The target is the urease accessory protein UreE, or possibly one domain of it.

Target sequence: MIIEEIVGNIANFSDSEKGKHMEKVYLENSDLVKRIQRVTTDHGNEIGIRLKQPIDLQYGDILYKDDKNMIVVDVNSEDLLVIKPRTLQEMGDIAHQLGNRHLPAQFTETEMLVQYDYLVESLLKDLGIPYEHEDRKVNKAFRHIGHSHD

Starting binder sequence: QNFMSEEERDEAFNILFDLLEIAAEEGNLSLIRPVLERLYKVIGGDEELFEDIYNYAVFLIDENDEQLKFEVAQVFEEIIRENQ

In silico complex, binder last:
């Protein structure tokens, strides 16, 4: 089976789609940027992904659907520093320092997420900025500065 | 190579990849080689991406055609070696 397009995302499920059997492809974060890959589903089915557009995969992307079944992207949990700045000044300080180190980051309304690195953890301790070391699913790829697909 | 727009490069990639799919499914080594050579140039020598392209092409080859898989592996290694 060859997948050439993303046909939806589970965040936008219709009622008819909610009843379908879900087969999953578990990807590492580094695989989310790969438009060309051979993957095995959680049912042991081998599929080829060949996306014709320069887009990333993300959590919940629907690769295939029919009347009864769908194949959906899931992500493996990975080791994170979840940075929880208390003030705009703390967020600005840590974002600027990690940006100077070319470290990719993601943001929620209240958190800055980076992949675990013991040097970053040491920096956070030195700055006194609250953080947690967690295993968490990250919905989108971490991209290095200077690498982007539109 | 360096004179193509990003849009022109992406179009060339998709055309070449379509040819690779046809050639791999048909078991046509004489087409697979020049298509892989041009794909390598279009992607700017990105070896990680080229390995992904190679693995995908092998996935399309008849699972019982071990000789073709071996020959395509040799083509893959030759292209990397010749362009380093």
């Amino acid at each position: 089976m060859i997948i050439e397009e993303i046909v939806g995302n589970i965040a936008n499920f219709s009622d008819s789609e909610k009843g379908k059997h879900m087969e999953k492809v578990y990807l590492e974060n580094s695989d989310l940027v790969k438009r060309i890959q051979r993957v095995t589903t959680d049912h042991g089915n081998e599929i080829g992904i060949r996306l014709k557009q320069p887009i990333d995969l993300q959590y919940g992307d629907i690769l295939y659907k029919d009347d009864k079944n769908m194949i959906v992207v899931d992500v493996n949990s990975e080791d994170l520093l979840v940075i929880k700045p208390r003030t705009l000044q703390e967020m600005g300080d840590i974002a600027h320092q990690l940006g100077n180190r070319h470290l990719p980051a993601q943001f929620t309304e209240t958190e800055m997420l980076v992949q675990y690195d013991y040097l970053v953890e040491s920096l956070l301790k030195d700055l006194g900025i609250p953080y947690e070391h967690e295993d968490r699913k990250v919905n989108k790829a971490f991209r290095h500065i200077g690498h982007s697909h539109d | 190579q360096n004179f193509m727009s990003e849009e022109e490069r992406d179009e060339a990639f998709n055309i070449l990849f379509d040819l690779l799919e046809i050639a791999a499914e048909e078991g046509n080594l004489s087409l697979i080689r020049p298509v892989l050579e041009r794909l390598y140039k279009v992607i700017g020598g990105d070896e990680e991406l080229f390995e992904d392209i190679y693995n995908y092409a092998v996935f399309l080859i008849d699972e019982n055609d071990e000789q073709l898989k071996f020959e395509v592996a040799q083509v893959f290694e030759e292209i990397i070696r010749e362009n380093q």

All structures here are modeled, and the effects on binding are estimates that have not been tested by experiment.

Round 1 makes the substitution D52G in helix 3 of the binder, where the aspartate only grazes the target's K34 and I36. Predicted affinity is far lower, and the starting design remains the running best. The variant has no reliable placement on the target. Glycine can loosen a helix, which may matter in this background, but such light contacts do not explain the loss.

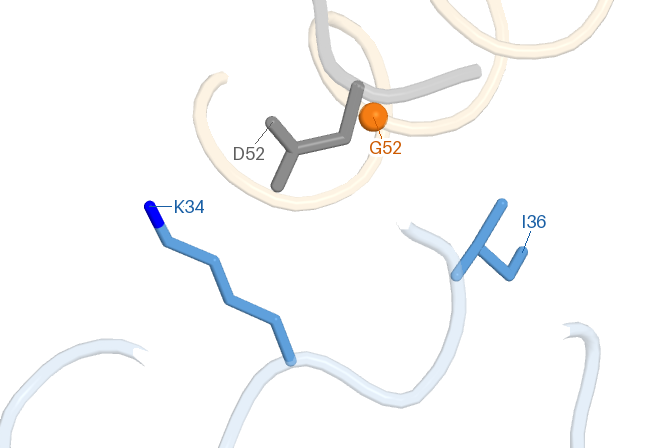
D52G beside the target's K34 and I36, with the old side chain in gray, the new one in orange and target residues in blue. These views use one predicted model apiece and draw its polar contacts as dashes; the discussion ignores those that don't recur across predictions.

Round 2 tries D52N at the same lightly contacting position. The variant scores far below the running best, and its binding mode is uncertain. Asparagine keeps the shape of aspartate without the charge, so a side chain of this size may need to be negative to sit near the target's K34.

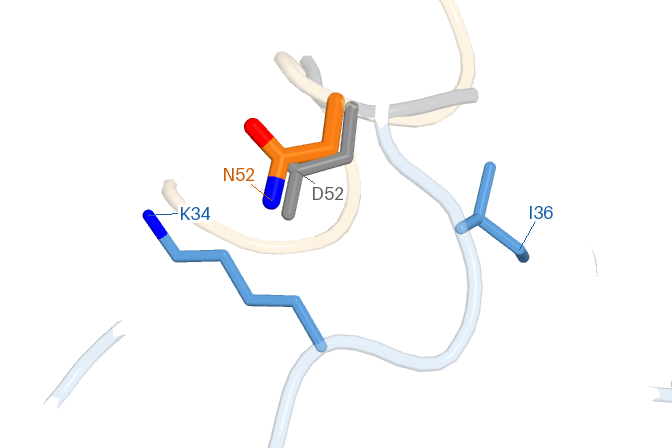
D52N with the target's K34 and I36.

Round 3 turns to binder helix 1 with F17M, replacing a ring that rests against the target's I36 and R50. This is predicted to be deleterious, and no dependable complex emerges. Possibly methionine still takes up room while offering a flexible chain in place of a flat packing surface.

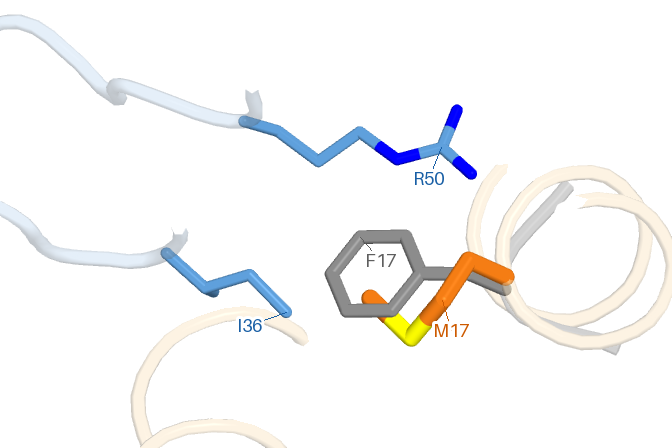
F17M with the target's I36 and R50.

In round 4, N55Y replaces a helix 3 asparagine that brushes the target's R38. Predicted affinity is about the same, and the substitution is not kept. The tyrosine finds no lasting contact, so its added bulk seems to go unused, and the binder's Y56 loses its packing on the target's I2.

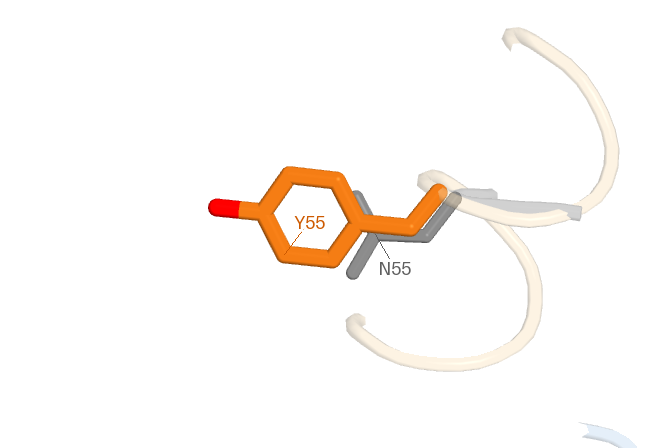
N55Y, with no target residue near enough to draw.

Round 5 tests N14Y in helix 1. The binder's N14 hydrogen-bonds to the target's R50, including through the backbone, and to the backbone of K52. The substitution is computed to be unfavorable. The model cannot place the variant with confidence, probably because a long aromatic side chain cannot reproduce the close-range bonds of a small amide.

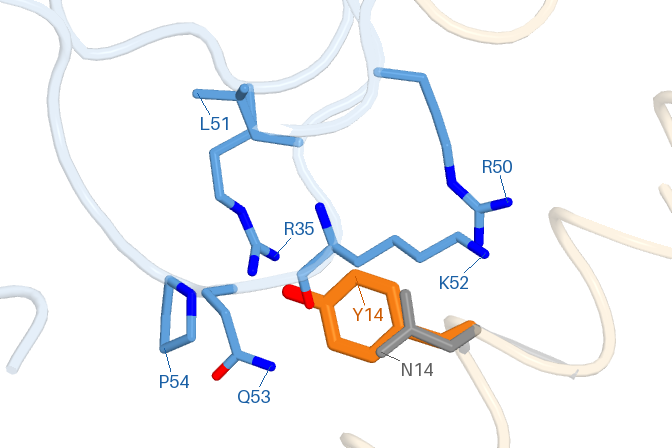
N14Y laid onto the earlier design's pose, with the target's R35, R50, L51, K52, Q53 and P54.

Round 6 introduces V58D at a helix 3 valine that has no consistent contact with the target. Predicted affinity is far higher, and this design becomes the running best. The new aspartate forms a salt bridge with the target's R38, which likely accounts for the gain by putting an idle position to work. The binder's K69 now also lies near R38, a pairing of like charges that the aspartate may help offset.

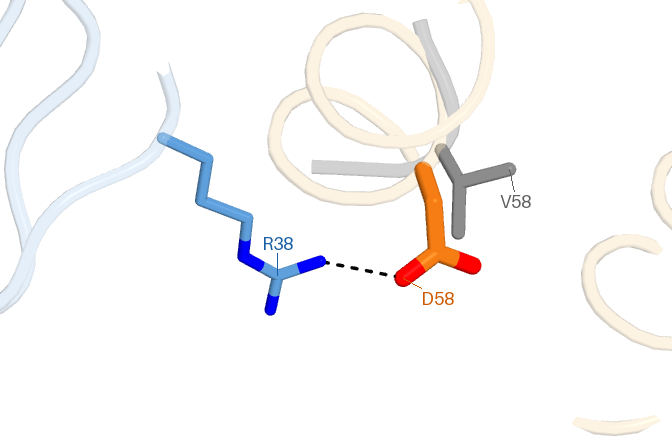
V58D with the target's R38.

Round 7 makes E6P near the start of binder helix 1, where the glutamate has no regular partner on the target. The change is predicted to be neutral and is not carried forward. Proline makes no stable contact either, and is probably tolerated because the first turn of a helix does not need its backbone NH for hydrogen bonding.

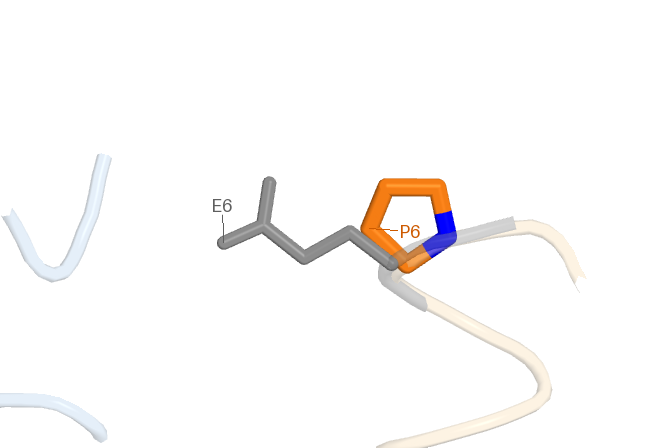
E6P, with no target residue within drawing range.

In round 8, D58F puts a phenyl ring in place of the aspartate paired with the target's R38. The design scores far below the running best and has no convincing docked arrangement. Phenylalanine cannot form the salt bridge, which supports the idea that charge is what makes this position useful.

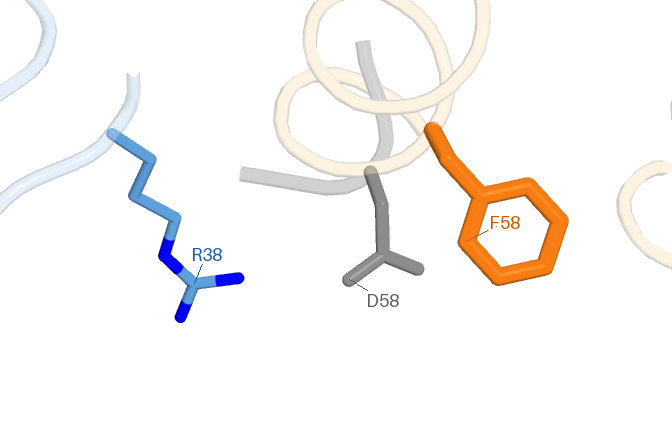
D58F with the target's R38.

Round 9 tries E21P. The binder's E21, in helix 1, forms a salt bridge with the target's R50 while lying near the like-charged E4 of the target. Predicted affinity is much lower, with no reliable pose. Proline removes the charge and may also distort the helix this far from its start; the two effects cannot be separated here.

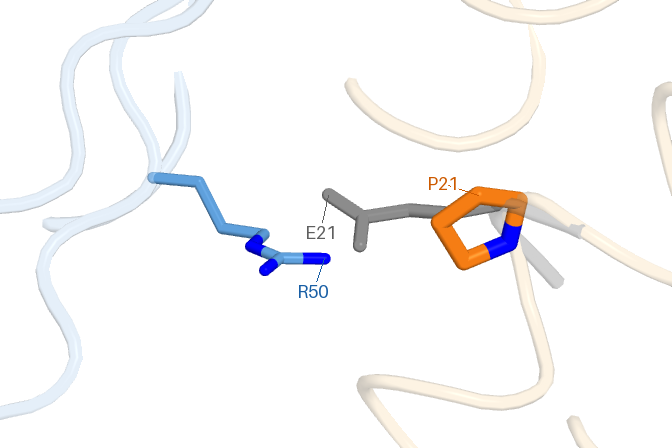
E21P with the target's R50.

Round 10 lengthens the binder's acidic partner for the target's R38 with D58E. The variant scores about level with the running best, so aspartate stays. Glutamate keeps the salt bridge, and the binder's K69 is no longer close to R38. The charge appears to matter more here than the exact reach.

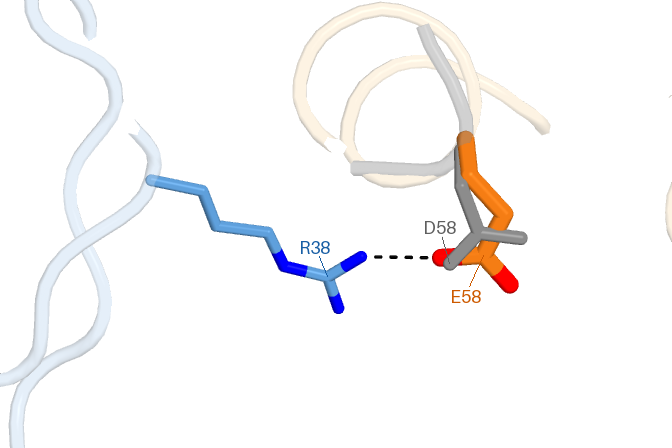
D58E with the target's R38.

Round 11 makes D52V. In the current running best, the binder's D52 lies against the target's K34 and forms a salt bridge with it. The substitution is computed to be strongly unfavorable, and the complex is poorly defined. Valine may give up the charge pairing while still occupying the space, and its branched shape is a poor fit for helices.

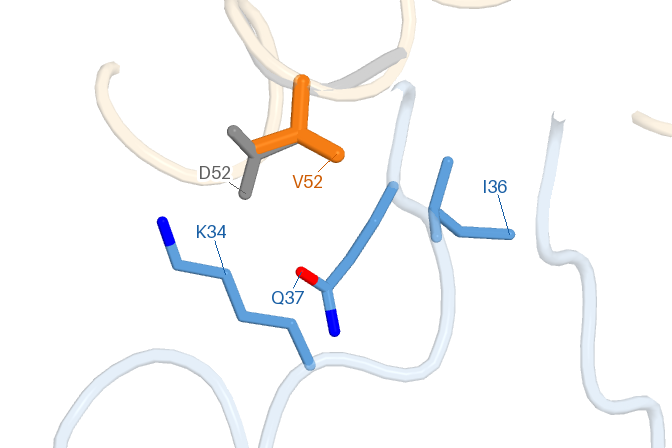
D52V laid onto the earlier design's pose, with the target's K34, I36 and Q37.

Round 12 tests I53F, enlarging a helix 3 isoleucine that lightly touches the target's I36. Predicted affinity is far lower. No trustworthy pose is found, so the cause is unclear, though the ring could crowd either I36 or the binder's own core.

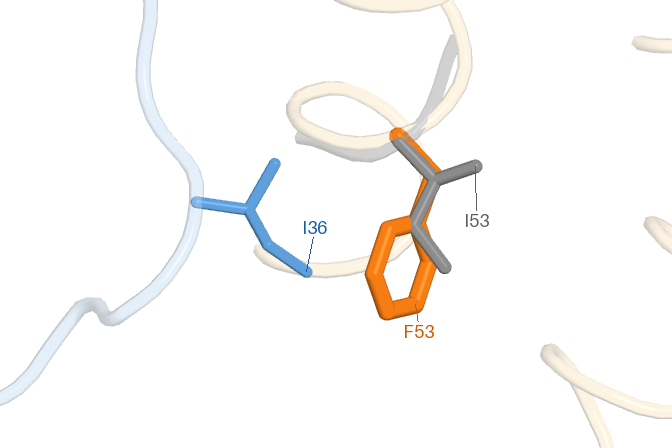
I53F with the target's I36.

In round 13, N14F replaces the binder asparagine that hydrogen-bonds to the target's R50. This is predicted to be highly deleterious, and the binder's placement becomes uncertain. Phenylalanine has no side-chain hydrogen-bonding group. Together with the tyrosine result, this suggests that the site suits a compact polar residue better than a ring.

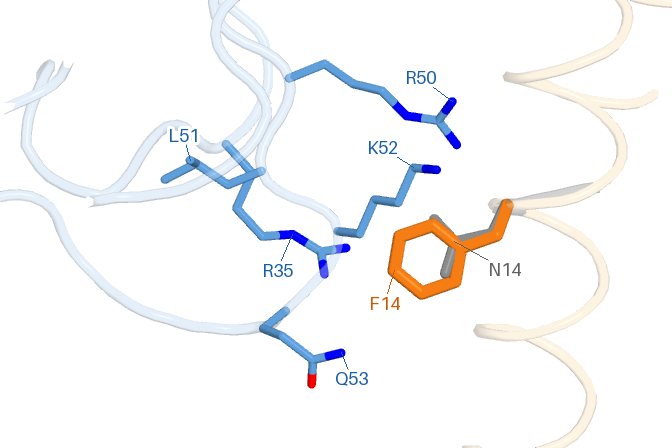
N14F laid onto the earlier design's pose, with the target's R35, R50, L51, K52 and Q53.

Round 14 makes D18E in helix 1, where the binder's aspartate forms a salt bridge with the target's R50. The variant scores far below the running best and does not settle into a clear binding mode. Since the charge is unchanged, the extra methylene probably misplaces the carboxylate. The same exchange is tolerated at binder position 58, so the geometry around R50 seems more demanding.

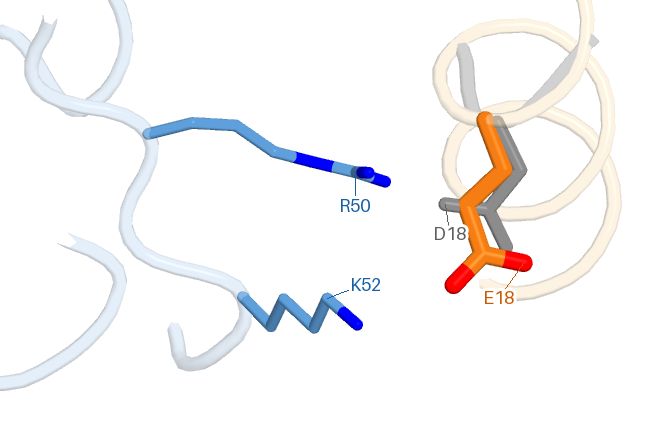
D18E laid onto the earlier design's pose, with the target's R50 and K52.

Round 15 tries F17A, trimming the binder ring that lies on the target's I36 and R50 to a methyl group. The substitution is computed to be favorable and joins V58D in the running best. Alanine only skims R50, but its neighbors gain contacts: the binder's D10 packs against the target's P54, F13 meets the target's R35, and N14 regains its hydrogen bond to the backbone of the target's K52. The binder's K69 also moves away from the target's R38. A small side chain may let helix 1 seat more closely, which the longer methionine would not allow.

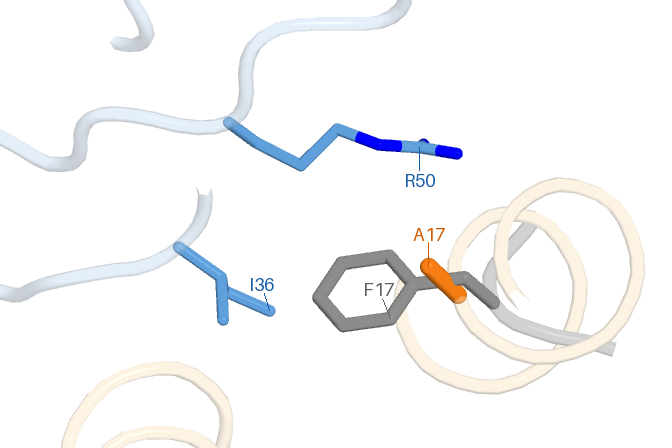
F17A with the target's I36 and R50.

Round 16 repeats E6P on the updated design, where the binder's E6 again has no steady contact with the target. Predicted affinity is essentially unchanged, and glutamate is retained. Proline adds no contact, consistent with a peripheral position that contributes little.

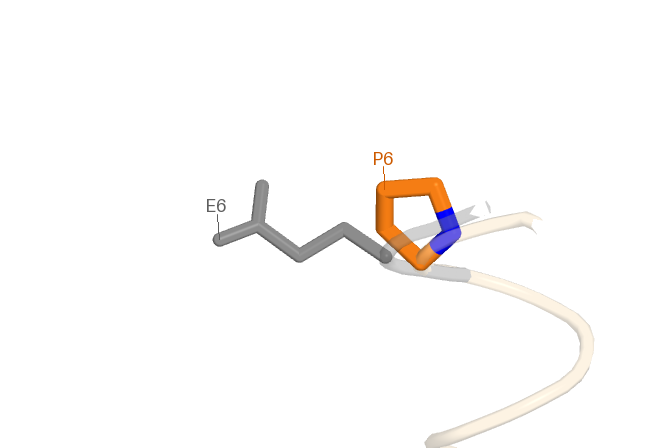
E6P, with no target residue close enough to show.

Round 17 applies D52G to the design carrying V58D and F17A, in which the binder's D52 packs against the target's K34 and pairs with its charge. Predicted affinity is higher, and the glycine is carried into the running best. G52 lightly touches the target's I36, Q37 and R38. The binder's L49 now packs on the target's V33 and K34, and Y56 reaches the target's Q37. The binder's E48 loses its own salt bridge to K34 and L60 loses its packing on the target's I2, while the binder's E21 is relieved of its closeness to the target's E4.

Removing the side chain may let helix 3 approach the target's strand, trading salt bridges for packing, an option that asparagine and valine would not offer. The same substitution scores far below the starting design in round 1, so its value evidently depends on V58D, F17A or both.

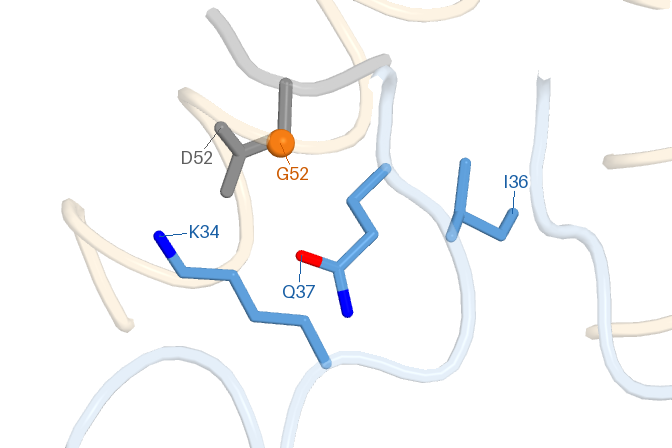
D52G with the target's K34, I36 and Q37.

Round 18 tests L60F at a helix 3 leucine that now only grazes the target's I2. It is predicted to be strongly deleterious. The phenylalanine does pack on I2, and the binder's Y56 gains contact with the target's I49, so the contacts do not explain the result. Added packing alone is no guarantee of a better design.

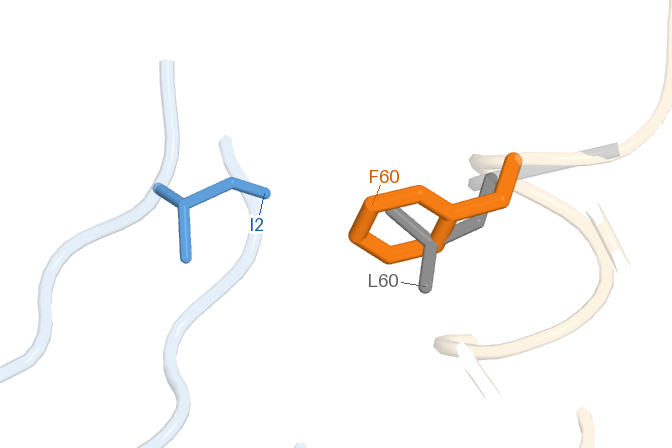
L60F with the target's I2.

Round 19 makes D58Y at the binder aspartate that bridges to the target's R38. The variant scores below the running best. Tyrosine holds no steady contact, the binder's N55 stops packing on R38, and the binder's K69 moves away from it. As with phenylalanine, the missing negative charge is the likely cause.

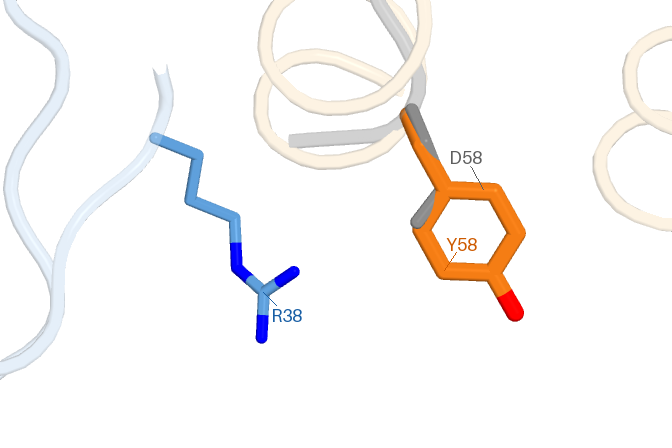
D58Y with the target's R38.

The best design overall is the one from round 17, carrying F17A, D52G and V58D. Its predicted affinity is far higher than that of the starting design, and its interface is modeled with confidence.

Final binder sequence: QNFMSEEERDEAFNILADLLEIAAEEGNLSLIRPVLERLYKVIGGDEELFEGIYNYADFLIDENDEQLKFEVAQVFEEIIRENQ

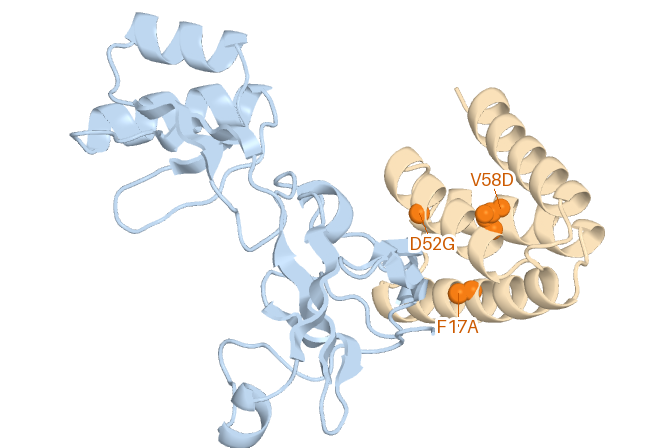
The whole final complex, with the target in pale blue, the binder in pale orange and the side chains that differ from the start as orange spheres.

The predictions favor a binder that meets this target's arginines with acidic side chains. The target's R38 is best served by aspartate or glutamate at binder position 58. Its R50 pairs with the binder's D18 and E21, with the shorter aspartate preferred at 18, and the binder's N14 supplies hydrogen bonds to R50 and to the backbone of the target's K52. The binder's D10 pairs with the target's R35, though no round tests that position.

Nonpolar packing completes the modeled interface. The binder's Y56 and F59 cover the target's I2 and the strand around G48, its F13 and I53 rest on the target's I36, and its L49 lies against the target's V33 and K34. Of these binder positions only 53 is varied, so the case for the others rests on their contacts. Small residues are favored nearby: alanine at binder position 17, and glycine at 52, which is predicted to help only in the design that already has A17 and D58.

The predictions disfavor the aromatic substitutions tried at binder positions 14, 53, 58 and 60, along with methionine at 17, glutamate at 18, proline at 21, and asparagine or valine at 52. Proline at 6 and tyrosine at 55 bring no computed benefit.